Interviewer: The target is a DUF7344 domain-containing protein, with this sequence: MPTPDTSHKSTPFDDIVEALDTRVRRRLLVQLLHRPEDEPVHVDDFDFDCDADSVAVQLHHVHLPKLADMGFVEWDDETGEVRCGPRFDLLEPVLDVLDEHEDALPDHYL

The starting minibinder is: MEEEEESEEERERRKEERAEKILKLIIRLAELMREMREEEGEEYEEEGGPPLSPSEIAFIFLVLKDEPPDMIRLVKRLMRRYRRRRR

Computed backbone of the complex, before any changes:
């Protein structure tokens, strides 16, 4: 008996849109995009252009769990390391388009 | 008084250039979204709605949500011109 999926019609792009609907997650994912896929980044080494204490709380309780649950990142809470997850390849084309058109986006979008 | 007219002309020109860049971004995102749906073989929009899902439309709106009304009007005008040329 395979999984019942007639009531679950989420597309991979729906997950991408949800991952990218917040500036903090956009900045984190673009910074991962610009690094080698297997190179971990410590959560403290990301640059968010804002209050570091507030962002650290949001990363730990909201953003990293959400991105890890979607498979876009791998997050080791004990070491604080983040790396590209198994589904990160789905984000790359969208992130590339956003990155290519950064001059069309509002200030601080990424 | 002529200085203000020239400054307004430069400002309007920059707005039009930016509106064209936003249109290109929206078109690229829409094309990418359509390609991703076709690879999945899914058909969610049979009710005669737009070719994009509500989530994809919401993402495009997130790109535009901080833009002033003048910019949104310019992008809409350019979008209509673009659609006429594609027919």
């Amino acid at each position: 008996m395979p999984t019942p999926d007639t009531s679950h019609k989420s597309t991979p792009f729906d997950d991408i849109v949800e991952a990218l609907d917040t500036r903090v997650r956009r900045r984190l994912l673009v910074q991962l995009l610009h690094r080698p896929e297997d190179e971990p980044v410590h959560v403290d080494d990301f640059d968010f252009d804002c209050d570091a204490d507030s962002v650290a709380v949001q990363l730990h309780h909201v953003h990293l769990p959400k991105l890890a649950d979607m498979g876009f990142v791998e997050w080791d809470d004990e070491t604080g390391e983040v790396r590209c997850g198994p589904r990160f390849d789905l984000l790359e084309p969208v992130l590339d388009v956003l990155d290519e058109h950064e001059d069309a986006l509002p200030d601080h979008y990424l | 008084m002529e200085e203000e007219e020239e400054s307004e002309e430069e400002r309007e020109r920059r707005k039009e250039e930016r509106a064209e860049k936003i249109l290109k971004l929206i078109i690229r995102l829409a094309e990418l979204m359509r390609e991703m749906r076709e690879e999945e073989g899914e058909e969610y929009e049979e009710e005669g709605g737009p070719p994009l899902s509500p989530s994809e439309i919401a993402f495009i709106f997130l790109v535009l949500k901080d833009e002033p009304p003048d910019m949104i009007r310019l992008v809409k005008r350019l979008m209509r011109r673009y659609r006429r040329r594609r027919r």

Designer: Every structure and binding outcome here comes from computation, not measurement.

Interviewer: Were the binder to carry K24Q/L25I/E56V/E67Q, how would it fare against the starting design, our template?

Designer: Likely worse. In the template, Leu25 on the binder's first helix nestles against the target's Val97, Leu98, His101 and Leu105. Binder Lys24 and Glu67 only graze the target, and Glu56 makes no lasting contact. The new design cannot be placed reliably. Position 25 is a plausible cause, but the mutations come together, so none can be singled out.

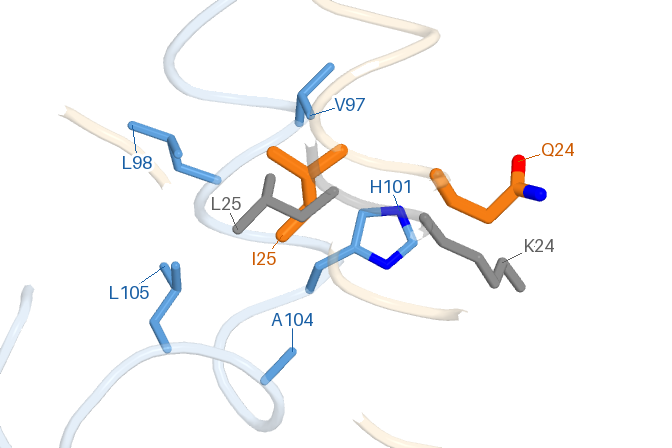
L25I and K24Q near target Val97, Leu98, His101 and Leu105, with old side chains gray, new ones orange and target residues blue. Throughout, dashed lines are the polar contacts of just the one model drawn; the discussion ignores those that don't recur across predictions.

Interviewer: Does L25V alone help, hurt or make no difference?

Designer: It is predicted to hurt, and the binding mode becomes uncertain. Valine is still hydrophobic, but it is shorter and branches next to the backbone, so it probably cannot reach into the target patch as leucine does.

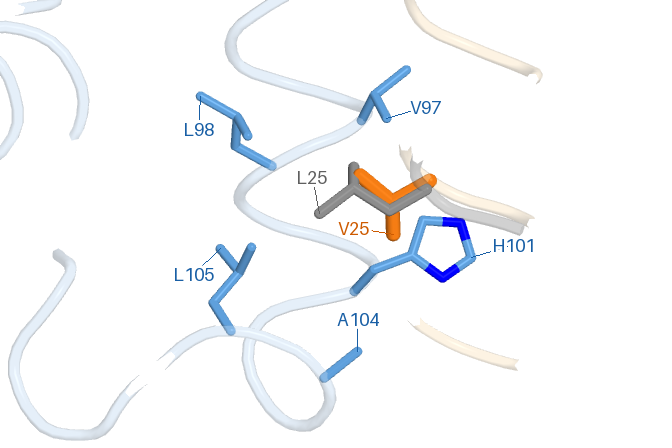
L25V beside target Val97, Leu98, His101 and Leu105.

Interviewer: How does F59Y look for binding?

Designer: Unremarkable, with predicted binding about unchanged. On the binder's second helix, Phe59 rests against target Val17. Tyrosine keeps that contact and also reaches Phe13, Ile16 and Val94, while binder Ile22 loses touch with target Ala104. Those changes may offset each other, and the template stays.

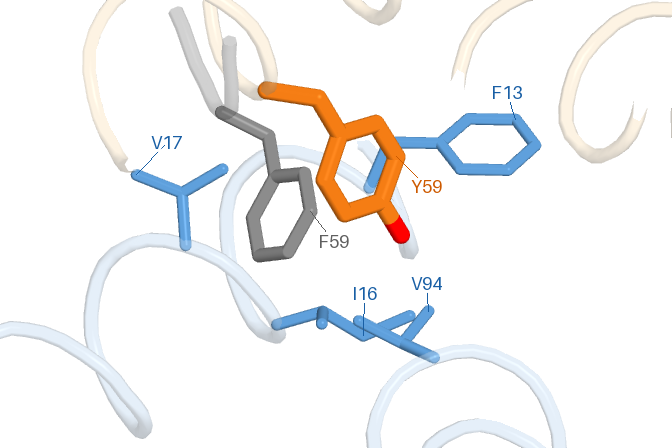
F59Y with target Phe13, Ile16, Val17 and Val94, the old binder overlaid on the new pose.

Interviewer: After K21R/L25V/E56D/D66Y, how well does the binder bind?

Designer: Probably less well than before. Binder Lys21 lies against target Asp103 and Ala104, forming a salt bridge with the aspartate, while binder Asp66 just brushes target Pro106. Arginine could keep the bridge in principle, but no dependable complex emerges. L25V is unfavorable alone, so this says little about the other mutations.

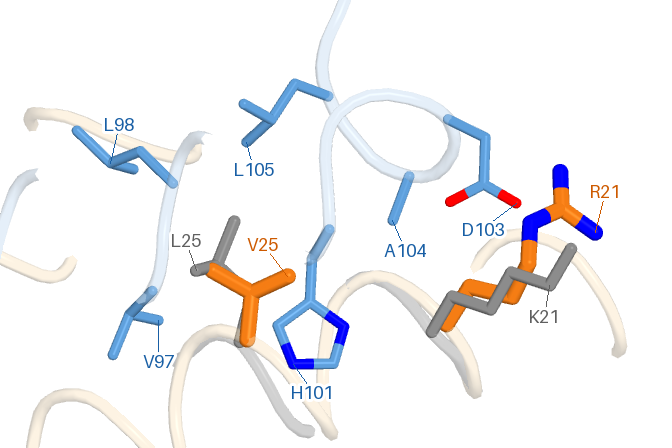
L25V and K21R near target Val97, His101, Asp103 and Ala104.

Interviewer: Were the binder to carry R28M, how would it compare with the template?

Designer: Likely worse. Arg28, on the first helix, leans on target Val97, and with methionine the model no longer settles on a placement. Methionine offers a long nonpolar chain too, so arginine's charged tip or extra reach may matter.

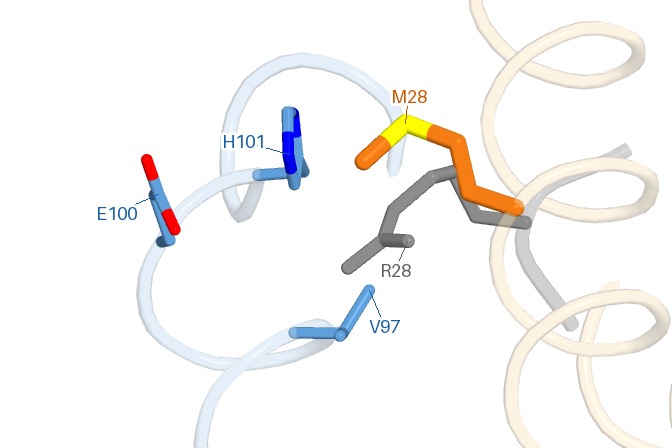
R28M beside target Val97, Glu100 and His101.

Interviewer: How do you rate L29V?

Designer: It hurts, by the prediction. The binder's neighboring Leu29 also meets target Val97, and the valine version has no clear docking position. The shorter side chain may leave a gap, and valine is also less comfortable in a helix.

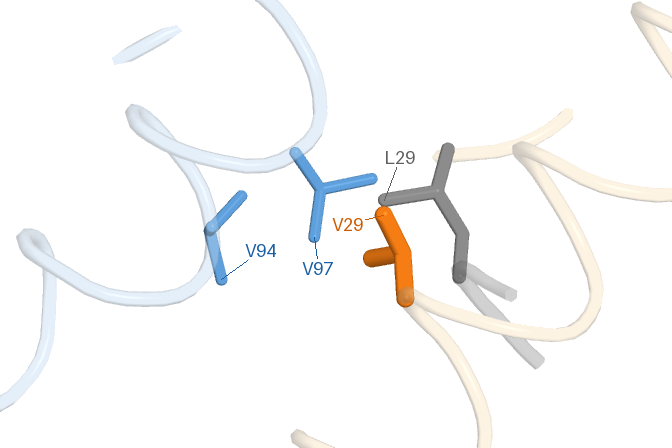
L29V beside target Val94 and Val97.

Interviewer: How does L25K look?

Designer: Very poor: predicted binding deteriorates sharply, with no trustworthy pose. Lysine brings a charge to where leucine meets the target's Val97, Leu98 and Leu105. Shielding that charge from water among nonpolar groups is likely costly.

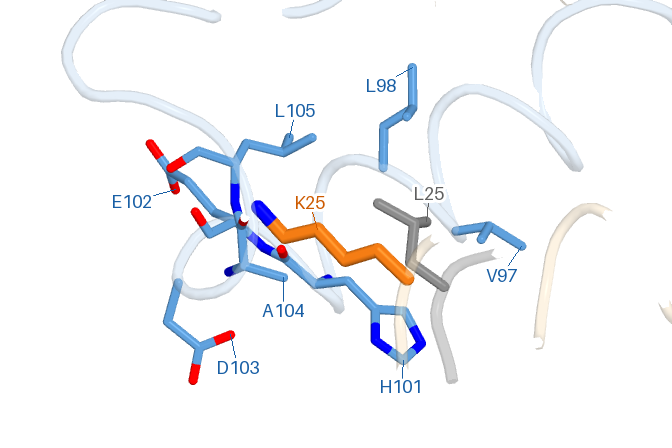
L25K laid onto the template's pose, near target Val97, Leu98, His101 and Leu105.

Interviewer: After L32A, how well does it bind?

Designer: Probably less well. Leu32, further along the binder's first helix, covers target Pro93 and Val94. With alanine, the arrangement of the partners is unresolved. Alanine suits helices, so lost hydrophobic contact is the likelier explanation.

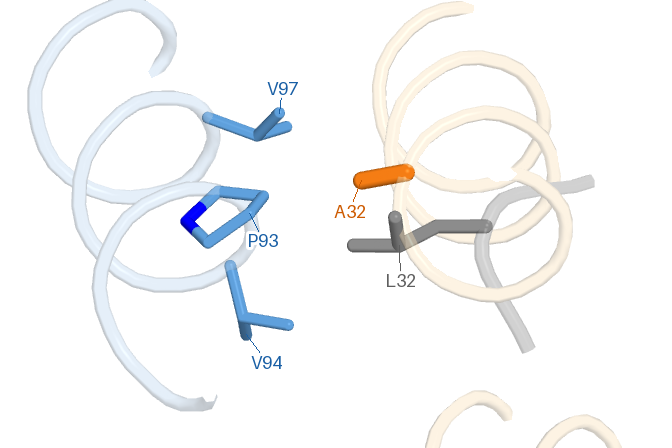
L32A beside target Pro93, Val94 and Val97.

Interviewer: Were the binder to carry L25F, how would it fare?

Designer: Likely far worse than the template, with no convincing complex. Phenylalanine is hydrophobic, but its rigid ring may not fit between target Val97, Leu98, His101 and Leu105. Since the smaller valine also loses ground, shape appears to matter here as well as greasiness.

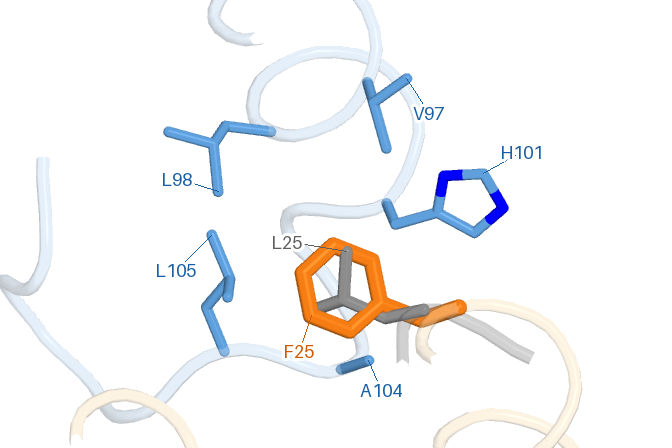
L25F among target Val97, Leu98, His101 and Leu105.

Interviewer: Is R18H helpful, harmful or neutral?

Designer: Neutral in the prediction. Arg18, on the binder's first helix, hydrogen-bonds to the backbone of target Ala104 and Leu105. Histidine gives up those bonds and simply rests against Ala104. They seem dispensable, or the new contact compensates. The template keeps arginine.

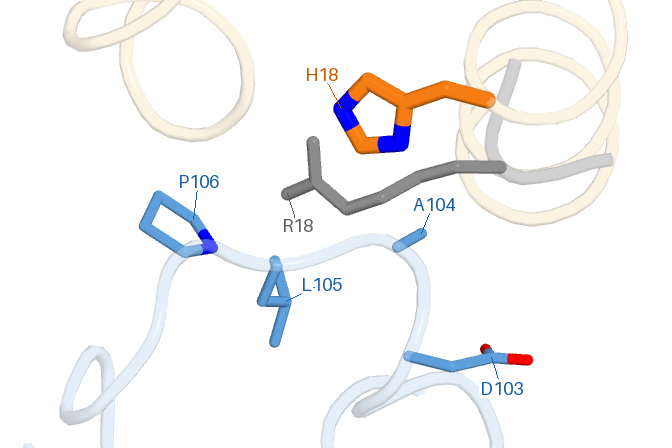
R18H near target Asp103, Ala104, Leu105 and Pro106.

Interviewer: How does L62V look for binding?

Designer: Poor; binding is expected to weaken. Leu62 extends from the binder's second helix to target Asp21, and with valine the pose is in doubt. Lost reach or a less stable helix could be responsible.

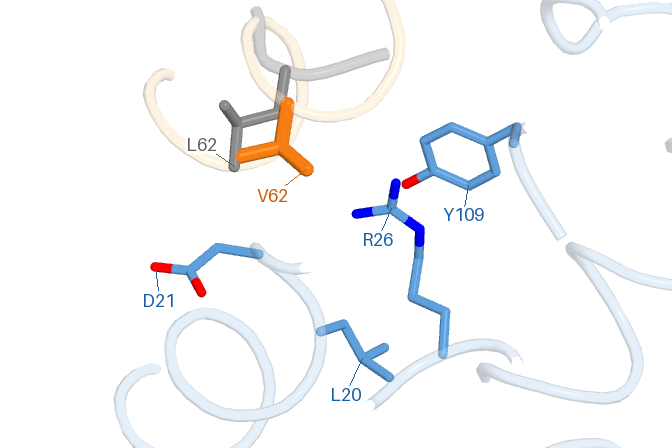
L62V near target Leu20, Asp21, Arg26 and Tyr109.

Interviewer: After L25E/E42R/V63L/E67D, how well does it bind?

Designer: Probably much less well, and no reliable placement remains. In the template, binder Glu42 sits in a loop without steady target contact, Val63 skims target Leu105 and Tyr109, and Glu67 skims Ala104 and Pro106. Putting a charge in Leu25's hydrophobic site is the natural suspect, given L25K, though this design does not isolate it.

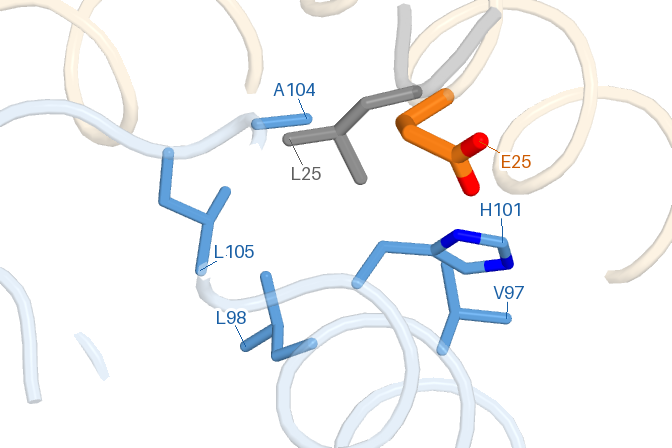
L25E beside target Val97, Leu98, His101 and Leu105.

Interviewer: Were the binder to carry only E56Q, how would it fare?

Designer: Likely on par with the template. Neither glutamate nor glutamine at this second-helix position holds a contact with the target, so the charge seems to matter little. The starting design is still the template.

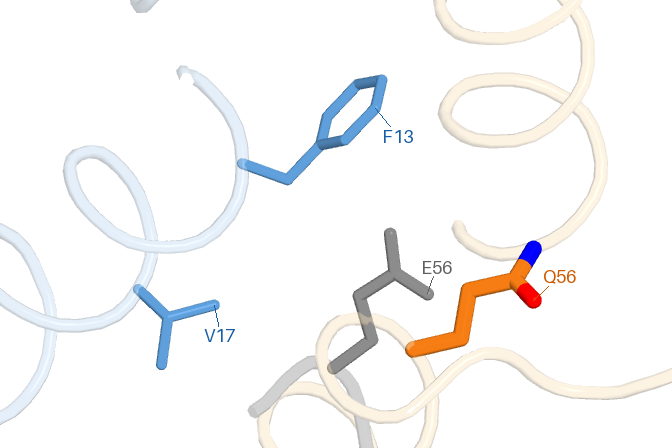
E56Q with target Phe13 and Val17.

Interviewer: Does F59M help, hurt or do neither?

Designer: It is predicted to help, and this design becomes the template. Methionine touches target Val17 just as phenylalanine does, so the contacts alone don't explain the gain. A flexible chain may settle onto this hydrophobic surface better than either the phenylalanine or the tyrosine ring.

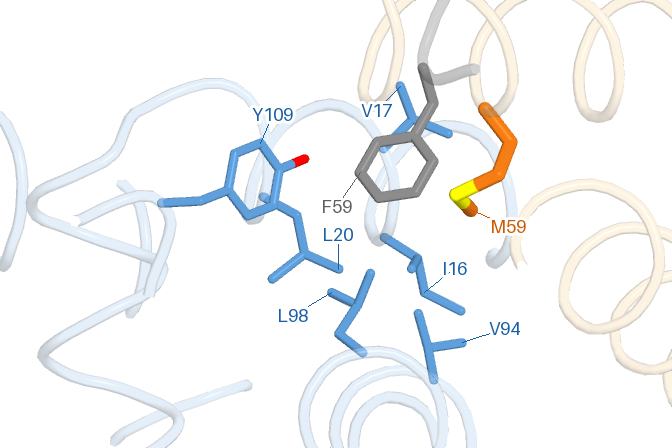
F59M near target Ile16, Val17, Leu20 and Val94.

Interviewer: How does R28G look on that template?

Designer: Very poor, with a steep drop in predicted binding. Here binder Arg28 lies against target Val97 and His101, and the glycine design has no well-defined pose. Glycine removes the side chain and tends to loosen helices, which may be why it costs so much.

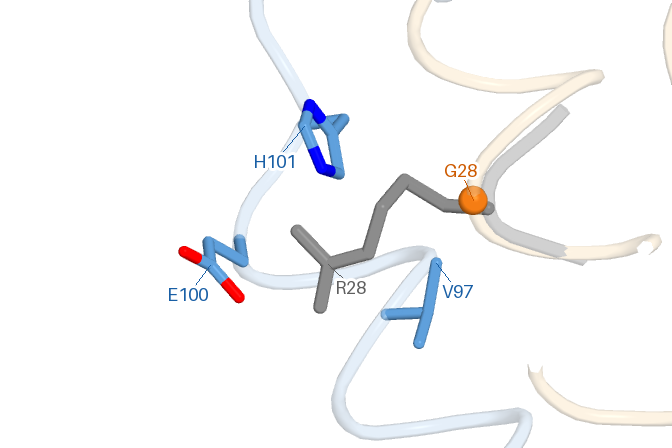
R28G beside target Val97, Glu100 and His101.

Interviewer: After E40M, how well does it bind?

Designer: Probably better than before. Glu40, at the end of the binder's first helix, has no stable contact with the target, whereas methionine reaches target Pro12 and Phe13. A nonpolar chain suits those rings and plausibly extends the hydrophobic interface. E40M joins F59M in the template.

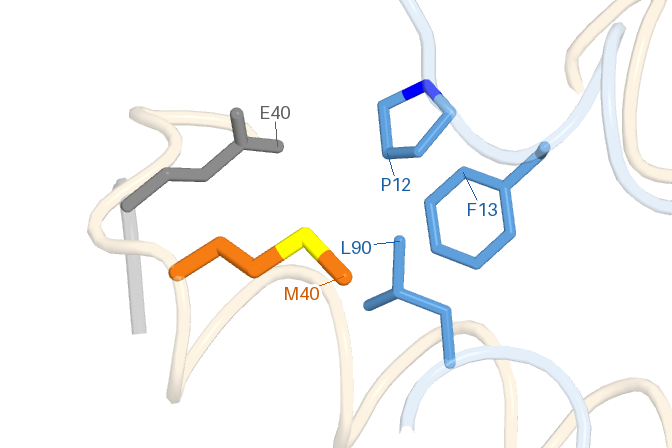
E40M with target Pro12, Phe13 and Leu90, the old binder overlaid on the new pose.

Interviewer: Were the binder to carry I22V/I26L/M33V/E67L, how would it compare?

Designer: Likely better, and all these mutations are carried forward. On the first helix, Val22 keeps the contact with target Ala104, Val33 keeps the one with Phe13, and position 26 still doesn't engage the target. In the binder's loop, Leu67 sits against target Pro106, which glutamate only brushes, and binder Val63 now presses on target Leu105. Closer nonpolar contact with this target loop could explain the gain, but no mutation can be credited alone.

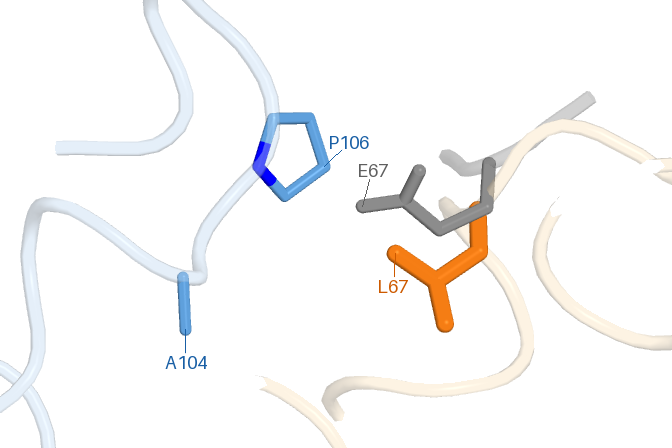
E67L beside target Ala104 and Pro106.

Interviewer: How do you rate S55Q?

Designer: Neutral, as modelled. In the current template, Ser55 on the second helix touches target Phe13, and glutamine does the same. The longer polar side chain finds no new partner, so serine stays.

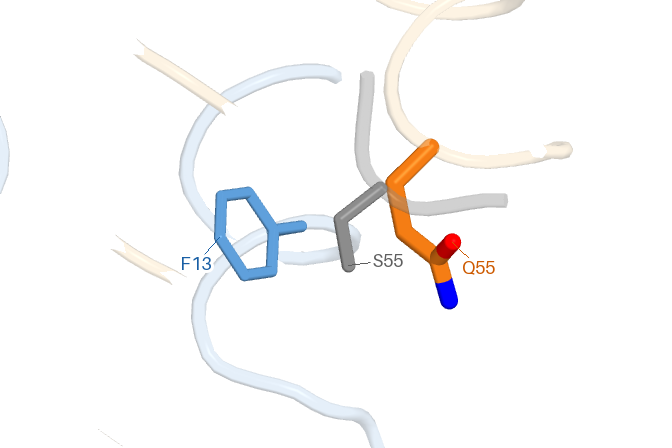
S55Q beside target Phe13.

Interviewer: How does E43P look for binding?

Designer: Unremarkable; predicted binding holds steady. Position 43 lies in a binder loop, away from the target with either residue. The loop seems to accommodate proline, but the template is unchanged.

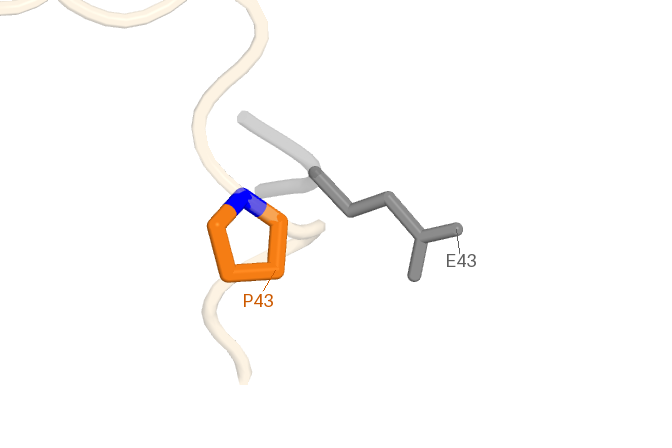
E43P, with no target residue close enough to be drawn.

Interviewer: Which design comes out best overall?

Designer: The one carrying I22V/I26L/M33V/E40M/F59M/E67L. It is predicted to bind far better than the start, with a confidently modelled interface. Its sequence is: MEEEEESEEERERRKEERAEKVLKLLIRLAELVREMREEMGEEYEEEGGPPLSPSEIAMIFLVLKDLPPDMIRLVKRLMRRYRRRRR

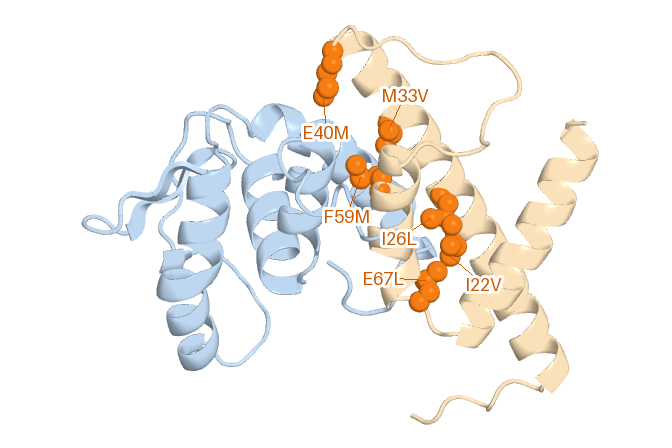
The final complex, with the target pale blue, the binder pale orange and side chains that differ from the start as orange spheres.

Interviewer: What does this target want from a binder?

Designer: The predictions favor a broad hydrophobic face with well-fitted side chains. On the binder's first helix, they favor leucine at 25, against target His101, Ala104 and Leu105, at 29, against Val97, and at 32, against Pro93 and Val94. Arginine is preferred at 28, beside target His101. Methionine at 40 extends the face to target Pro12 and Phe13, whose phenyl ring also meets binder Val33, Met36, Arg37 and Ser55.

On the second helix, they favor flexible methionine at 59, which in the final model meets target Ile16 and Val94, and leucine at 62, against Leu20 and Asp21. Binder Val63 and Leu67 add nonpolar contact with target Leu105 and Pro106. Salt bridges join binder Lys21 to target Asp103 and binder Asp66 to target Arg26, although their individual worth is untested.

Positions 18, 43, 55 and 56 tolerate the substitutions tried. The predictions argue against a charge or an aromatic ring at 25, against methionine or glycine at 28, and against shortening the leucines at 25, 29, 32 and 62.